Design review: a minibinder against a blue copper domain protein from Bacteroidota

The target is a blue (type 1) copper domain-containing protein from Bacteroidota, and the sequence shown may be just one domain of it.

Target sequence: MKYTLIIVFLFVLSSCVYNNNKEDLPTPSLGGSANNGLNKTTVNALASSFSPASITVSIGDTVEWINNTGFHNVNGTLTTFPSNPVPFGNAVANSPWTYIFVFTIAGTYSYQCDVHAPGMAGTIIVQ

The site combines strands with their neighbouring loops. The binder has 64 residues and faces it with two helices.

Starting binder: SNMSPDERFDEKMSELQEATIDFLERFRENPEAAGISKEEAKKVLAAFAEQARKIREEYKKAKQ

Predicted structure:
Amino acid sequence: MKYTLIIVFLFVLSSCVYNNNKEDLPTPSLGGSANNGLNKTTVNALASSFSPASITVSIGDTVEWINNTGFHNVNGTLTTFPSNPVPFGNAVANSPWTYIFVFTIAGTYSYQCDVHAPGMAGTIIVQ
Amino acid sequence: SNMSPDERFDEKMSELQEATIDFLERFRENPEAAGISKEEAKKVLAAFAEQARKIREEYKKAKQ
């Protein structure tokens, strides 16, 4: 019963409650409101590093990885980082690409670029 | 189904992530069309977060 309501709730959300004011979101700026649960934070994949390499975000925040520099990926899999609360990441690909993930579970997440590991790595602290 | 616990977990988490991203993109793109407040949007995100926790707990039980 409880899980059936959650499934129906998700469908209703995508069709019935998707009426909101994007311009009036409670985010005065992406940089200034990163901890309120509706923000997007950007991480750049540079030649051999993620910038910034460590970020702290709020539960519900989106992280957007942007690659304009070469062959990279985001590997936050449980195979490589078994202490991550949930897995995330994308396949190795040449620039340009963008990868987006919404962090809904609090904890500390580690990830790396598989092409440039171990030196190209990062941390997301979700609180 | 013939899915392993790992495959079921990955499928459920991927579907939930796609739904969460779709909600946030639509909310950010056209908030007036959605007709919900920022506080209501946070409640929707909390519901997605609860579902993610339940999927993770189901996976942990299946892997014991």

All structures and binding effects described here are computed predictions, not measurements. Each trial is compared with the reference, meaning the best design up to that point, and its edits are carried forward only where stated. Residues belong to the binder unless marked as the target's.

Trial 1. In the F27→M + A52→G variant, predicted binding is weaker than in the reference. No reliable pose emerges. In the reference, F27 rests against target L38 and A52 grazes target I105. Losing the aromatic ring or placing a flexible glycine in helix 2 could each be responsible.

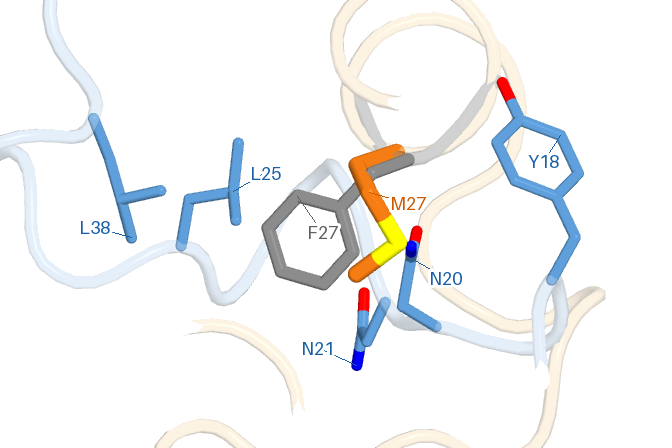
F27→M near target L38 and L25, with the old side chain gray, the new one orange and target residues blue. In every panel, a dashed line is a polar contact in that particular model; a bond that most other predictions lack is treated as absent in the text.

Trial 2. Carrying R28→H + N30→L, the binder is predicted to bind much like the reference. R28 hydrogen-bonds to target T62 and the backbone of target L38. In a shifted pose, histidine gives up the first bond, keeps the second and leans against target L38, which may compensate. Loop position 30 makes no lasting contact either way.

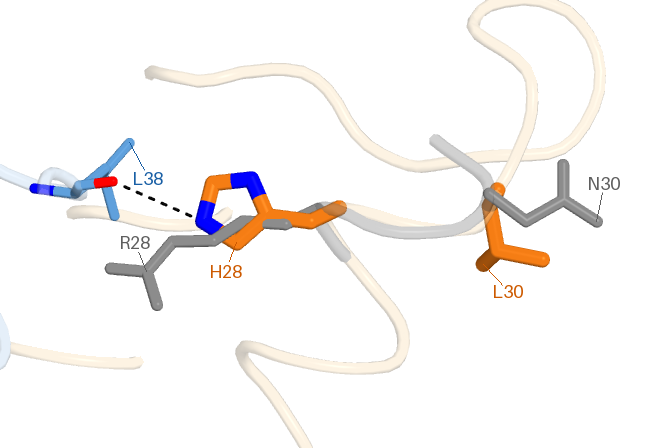
R28→H + N30→L, shown with target L38.

Trial 3. Where A52→D + K54→R is made, predicted affinity slips. The complex is too uncertain to read. K54 has no regular target partner, while A52 just reaches target I105. A carboxylate would suit that hydrophobic neighbour poorly, though the two edits are not separated.

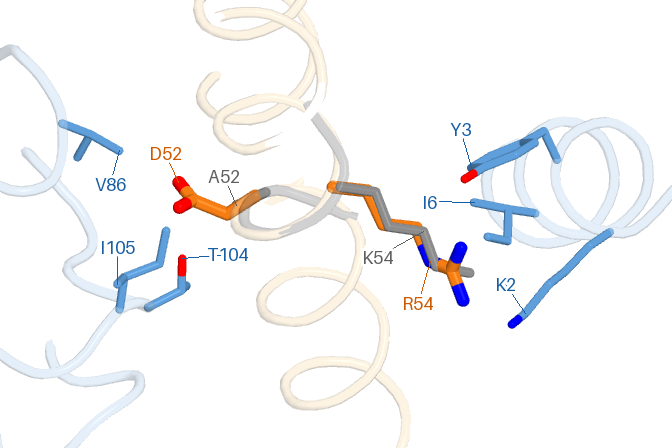
A52→D + K54→R, with target V86, T104 and I105 among the residues drawn.

Trial 4. The change A49→S brings a decline in predicted binding. A49 sits against target T104, and the serine variant has no dependable pose. This close contact probably prefers a plain methyl group to a hydroxyl, which is costly to bury without a partner.

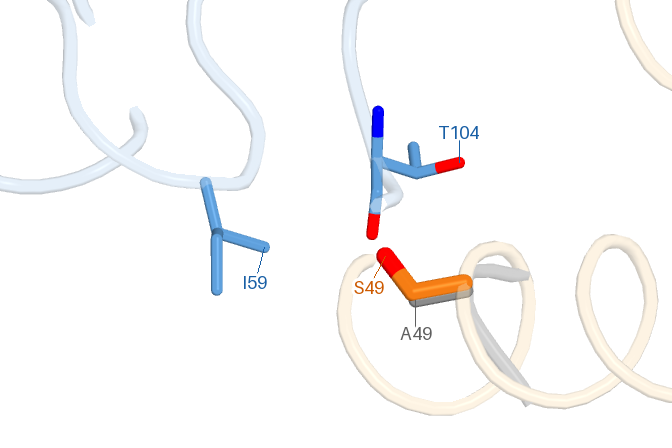
A49→S near target I59 and T104.

Trial 5. With I36→L, predicted binding moves neither up nor down. The pose shifts and this loop residue loses its faint touch on target V17, a contact that seems to matter little.

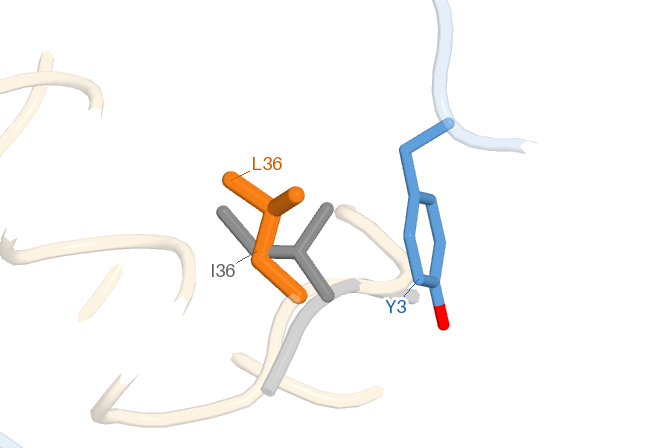
I36→L, shown with target Y3.

Trial 6. The binder is changed by Q17→M + R26→Y, and predicted binding is impaired. No trustworthy pose remains. R26 does not engage the target, but Q17 lies against target F101 and V102 and hydrogen-bonds to the latter's backbone. Methionine cannot replace that amide, making it the likelier cause.

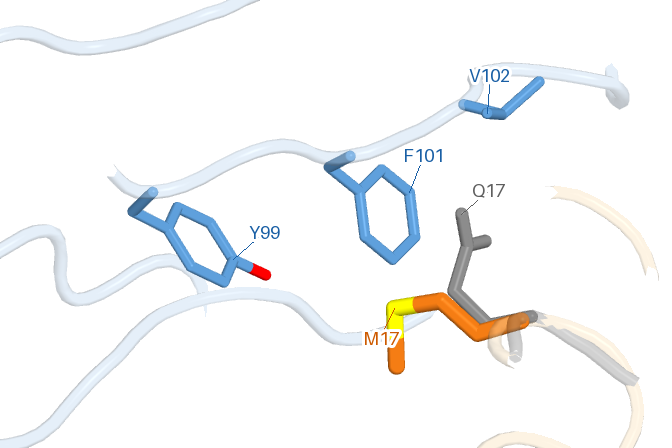
Q17→M near target Y99, F101 and V102.

Trial 7. In the E29→D variant, the modelled association is weaker than in the reference. The pose becomes uncertain, although E29 has no persistent target contact, so the contacts do not explain the result. Aspartate's lower helix propensity is one possibility.

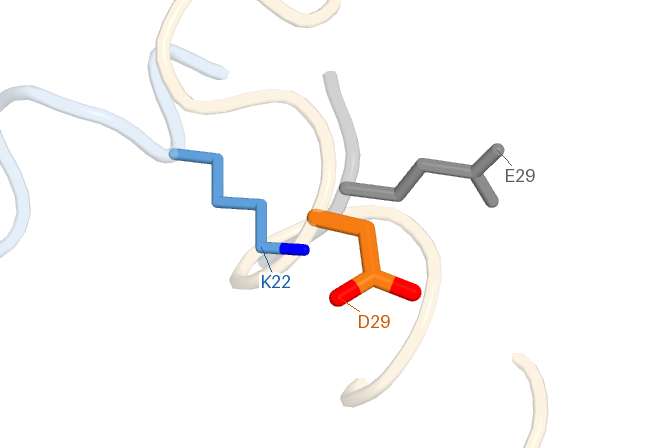
E29→D, shown with target K22.

Trial 8. Carrying L16→M + K54→N, the binder is expected to bind about as well as the reference. Neither original residue holds the target. In the shifted pose M16 still does not, and N54 only brushes target Y3, consistent with both positions being peripheral.

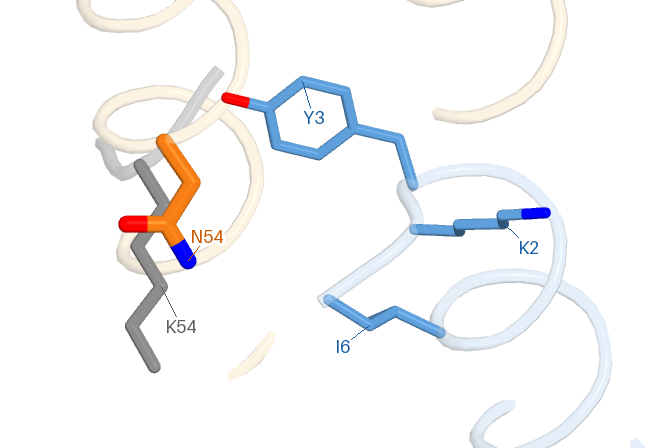
K54→N near target K2, Y3 and I6.

Trial 9. Where K38→P + R56→K is made, computed affinity falls. The binder cannot be placed with confidence. In the reference, K38 touches target L38, and R56 both lies against target P85 and hydrogen-bonds to its backbone. Proline removes most of the first side chain, and lysine lacks arginine's broad hydrogen-bonding group. Either could matter.

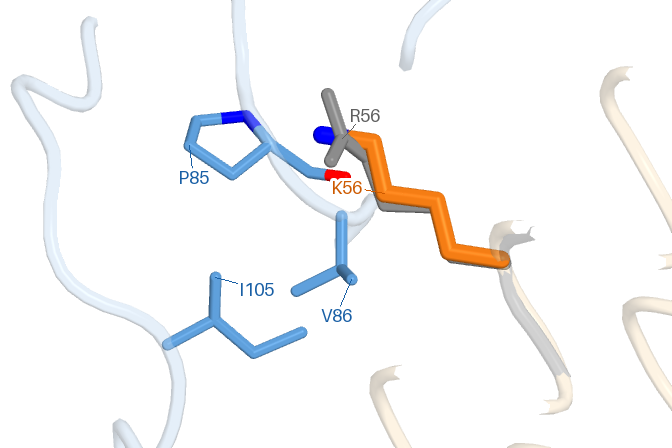
R56→K near target P85, V86 and I105.

Trial 10. The change R53→Q gives a large improvement in predicted binding. Both side chains rest on target I105, but the pose shifts and K42 gains a hydrogen bond to the backbone of target A34. A shorter, uncharged residue may sit more easily beside the isoleucine and let helix 2 settle. This variant becomes the reference.

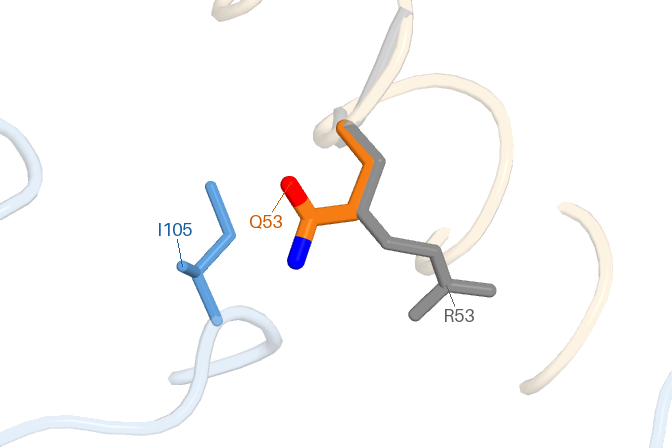
R53→Q beside target I105.

Trial 11. With Q17→M alone, predicted binding heads sharply downward. No credible pose is found. Methionine is about as long as glutamine, so the loss suggests that covering target F101 and V102 is not enough without the hydrogen bond to the strand's backbone.

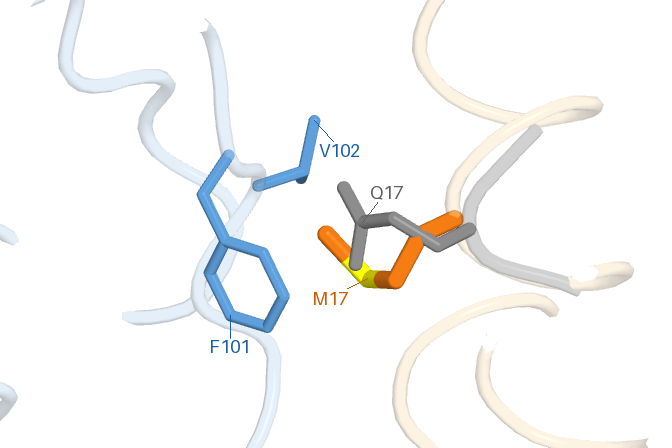
Q17→M beside target F101 and V102.

Trial 12. The binder is changed by L45→Y + A46→F, and a severe impairment of binding is predicted. The variant has no well-defined pose. In the reference, L45 fits against target L30, G37 and G60, and A46 against target P28. Two adjacent aromatic rings probably crowd this space, though neither is tested alone.

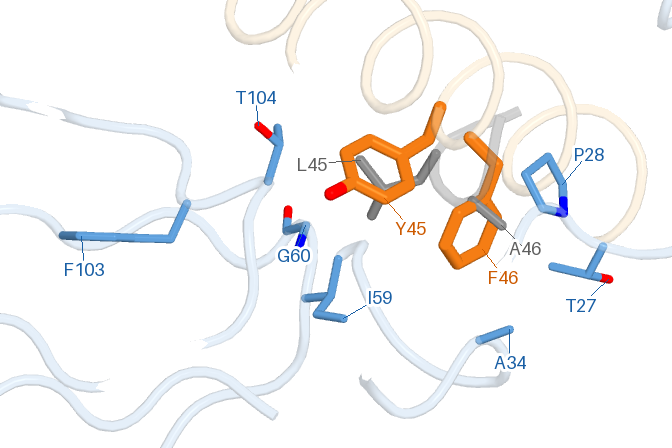
L45→Y + A46→F, with target P28, A34, I59 and G60 among the residues drawn.

Trial 13. In the R28→K variant, predicted binding is far weaker than in the reference. R28 bonds to target T62 and the backbone of target L38 despite the nearby positive charge of target K40. Lysine keeps the charge but holds no contact in the shifted pose, and a new bond from K42 to the backbone of target N36 does not make up for it. Together with the histidine in trial 2, this suggests that bonding to the target L38 backbone matters more than charge.

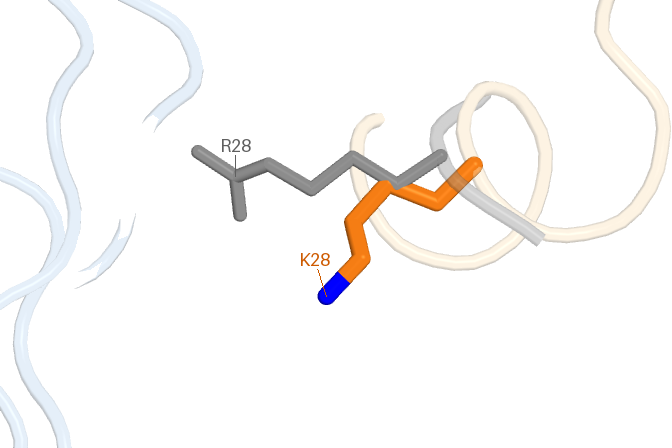
R28→K, with no target residue near enough to be drawn.

Trial 14. Carrying R56→V, the binder is predicted to bind worse than the reference. Valine loses the hydrogen bond to the backbone of target P85 and only skims target P85 and V86. As the pose shifts, Q17 also loses its packing with target V102, and K42 with target L38. Arginine's reach and bonding group appear to steady more than its own corner of the interface.

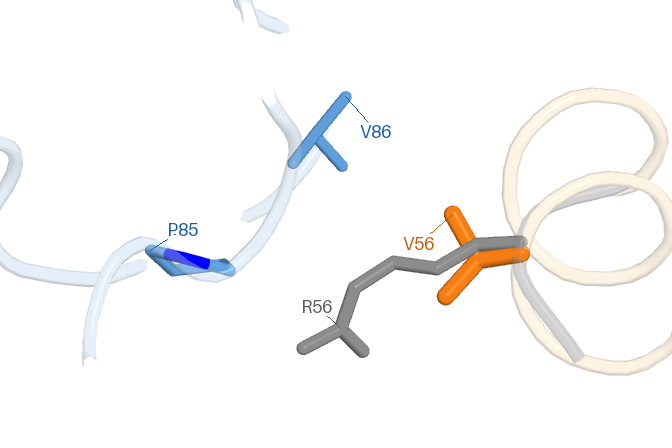
R56→V near target P85 and V86.

Trial 15. Where Q17→G + R56→L is made, expected affinity drops steeply. The placement is unreliable. Neither new residue has a side chain able to bond to the backbone of target V102 or P85, and glycine also gives up the packing on target F101. The loss agrees with the single edits at both positions.

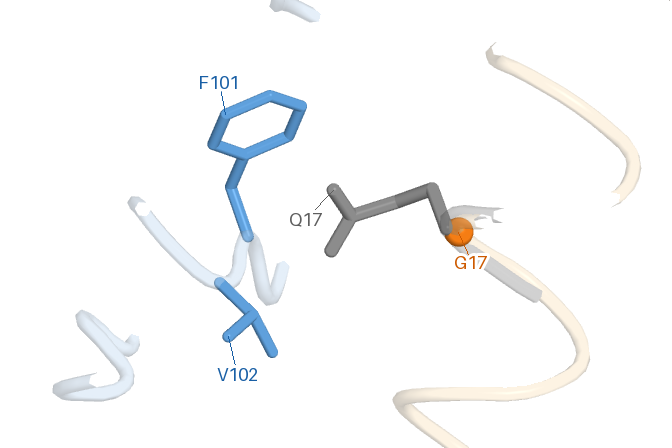
Q17→G beside target F101 and V102.

Trial 16. The change F9→V + Q53→W brings a large decline in predicted binding. No convincing complex forms. Valine removes the ring that F9 lays on target P87, a favourable pairing for proline, while tryptophan adds bulk where Q53 meets target I105. Their shares of the loss are unknown.

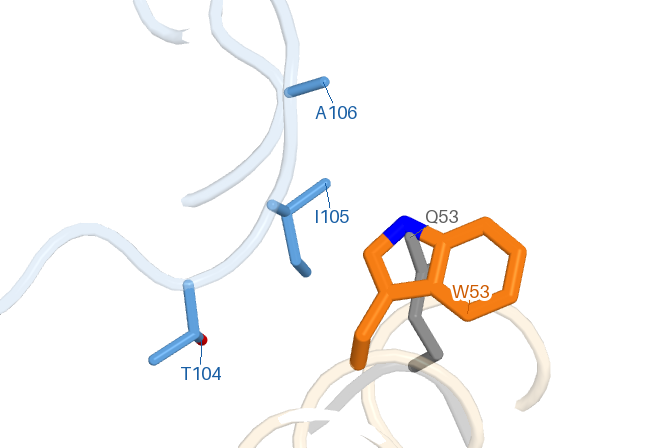
Q53→W near target T104, I105 and A106.

Trial 17. With E11→R + L45→Q, predicted binding moves upward. Position 11 makes no sustained contact before or after. Q45 keeps leucine's contact with target G60 and adds hydrogen bonds to the backbones of target G37 and G60. The pose shifts, and F9 takes over from M13 against target V86. Glycines leave their backbone accessible to an amide, so Q45 is the plausible source of the gain, although it is not isolated. Both edits pass into the reference.

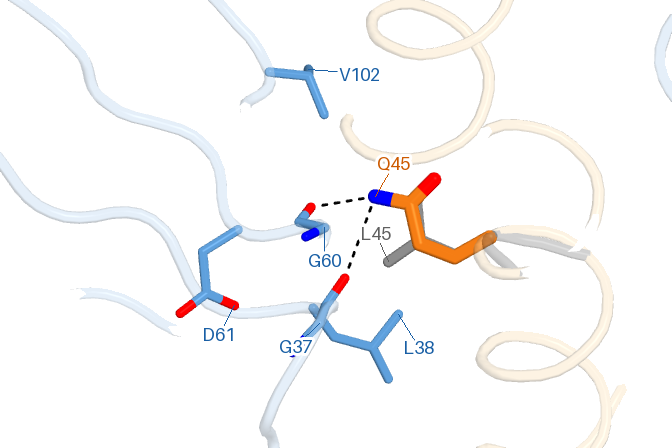
L45→Q among target G37, L38, G60, D61 and V102.

Trial 18. The binder is changed by Q17→I + E29→K, and predicted binding is heavily impaired. The pose is unresolved. Isoleucine, like methionine and glycine, offers no side-chain bond to the backbone of target V102. E29 is outside the interface, but its sensitivity in trial 7 means the lysine may contribute too.

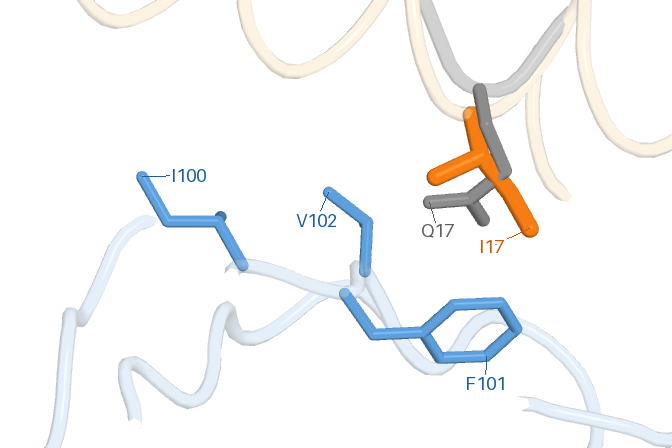
Q17→I near target I100, F101 and V102.

Trial 19. In the F27→Y + A34→S variant, predicted binding is stronger than in the reference. Position 27 only grazes target L38 with either ring, and position 34 stays free of steady contacts. Elsewhere, L24 gains packing with target L38, and R28 with target K40 while losing a bond to the backbone of target N39. The effect looks indirect, and the contacts do not show which edit causes it. Both are carried forward.

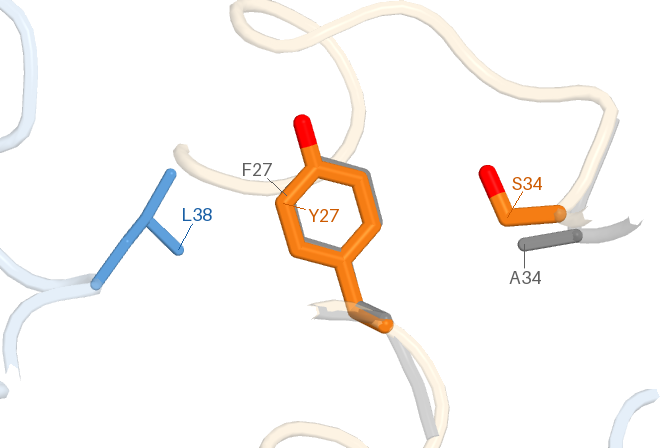
F27→Y + A34→S, shown with target L38.

The best design overall carries E11→R + F27→Y + A34→S + L45→Q + R53→Q. It is predicted to bind far better than the starting binder, and its interface is modelled with confidence.

Final binder: SNMSPDERFDRKMSELQEATIDFLERYRENPEASGISKEEAKKVQAAFAEQAQKIREEYKKAKQ

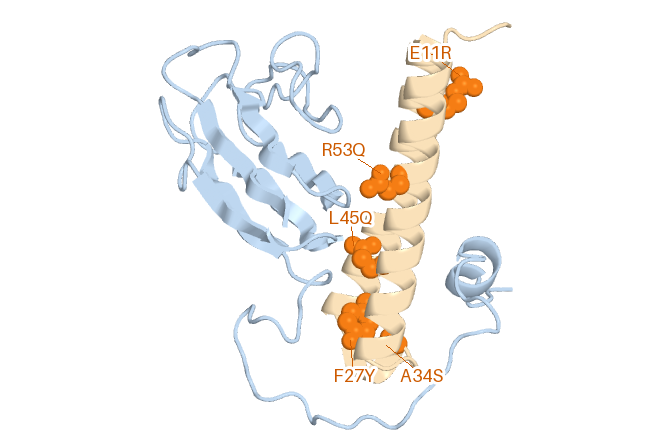
The whole final complex, with the target pale blue, the binder pale orange and side chains that differ from the start as orange spheres.

The predictions favor a binder that hydrogen-bonds to this target's exposed backbone: Q17 to target V102, R28 to target L38, Q45 to target G37 and G60, and R56 to target P85. Single edits support Q17, R28 and R56, while the evidence for Q45 comes from a pair. In the final model, K42 adds a bond to the backbone of target A34, K38 bonds to target N35, and E25 forms a salt bridge with target K40.

Packing surrounds these bonds, with F9 on target P87, T20 and L24 on target V102, I21 on target I100, and L24 and A41 on target L38. Along helix 2, the predictions favor alanine at 49 against target T104, and alanine at 52 with neutral glutamine at 53 against target I105.

They disfavor nonpolar replacements at 17 and 56, lysine at 28, serine at 49 and aspartate at 29. Aromatic bulk at 45, 46 or 53, and glycine or aspartate at 52, also look unwise, though each appears only alongside another edit.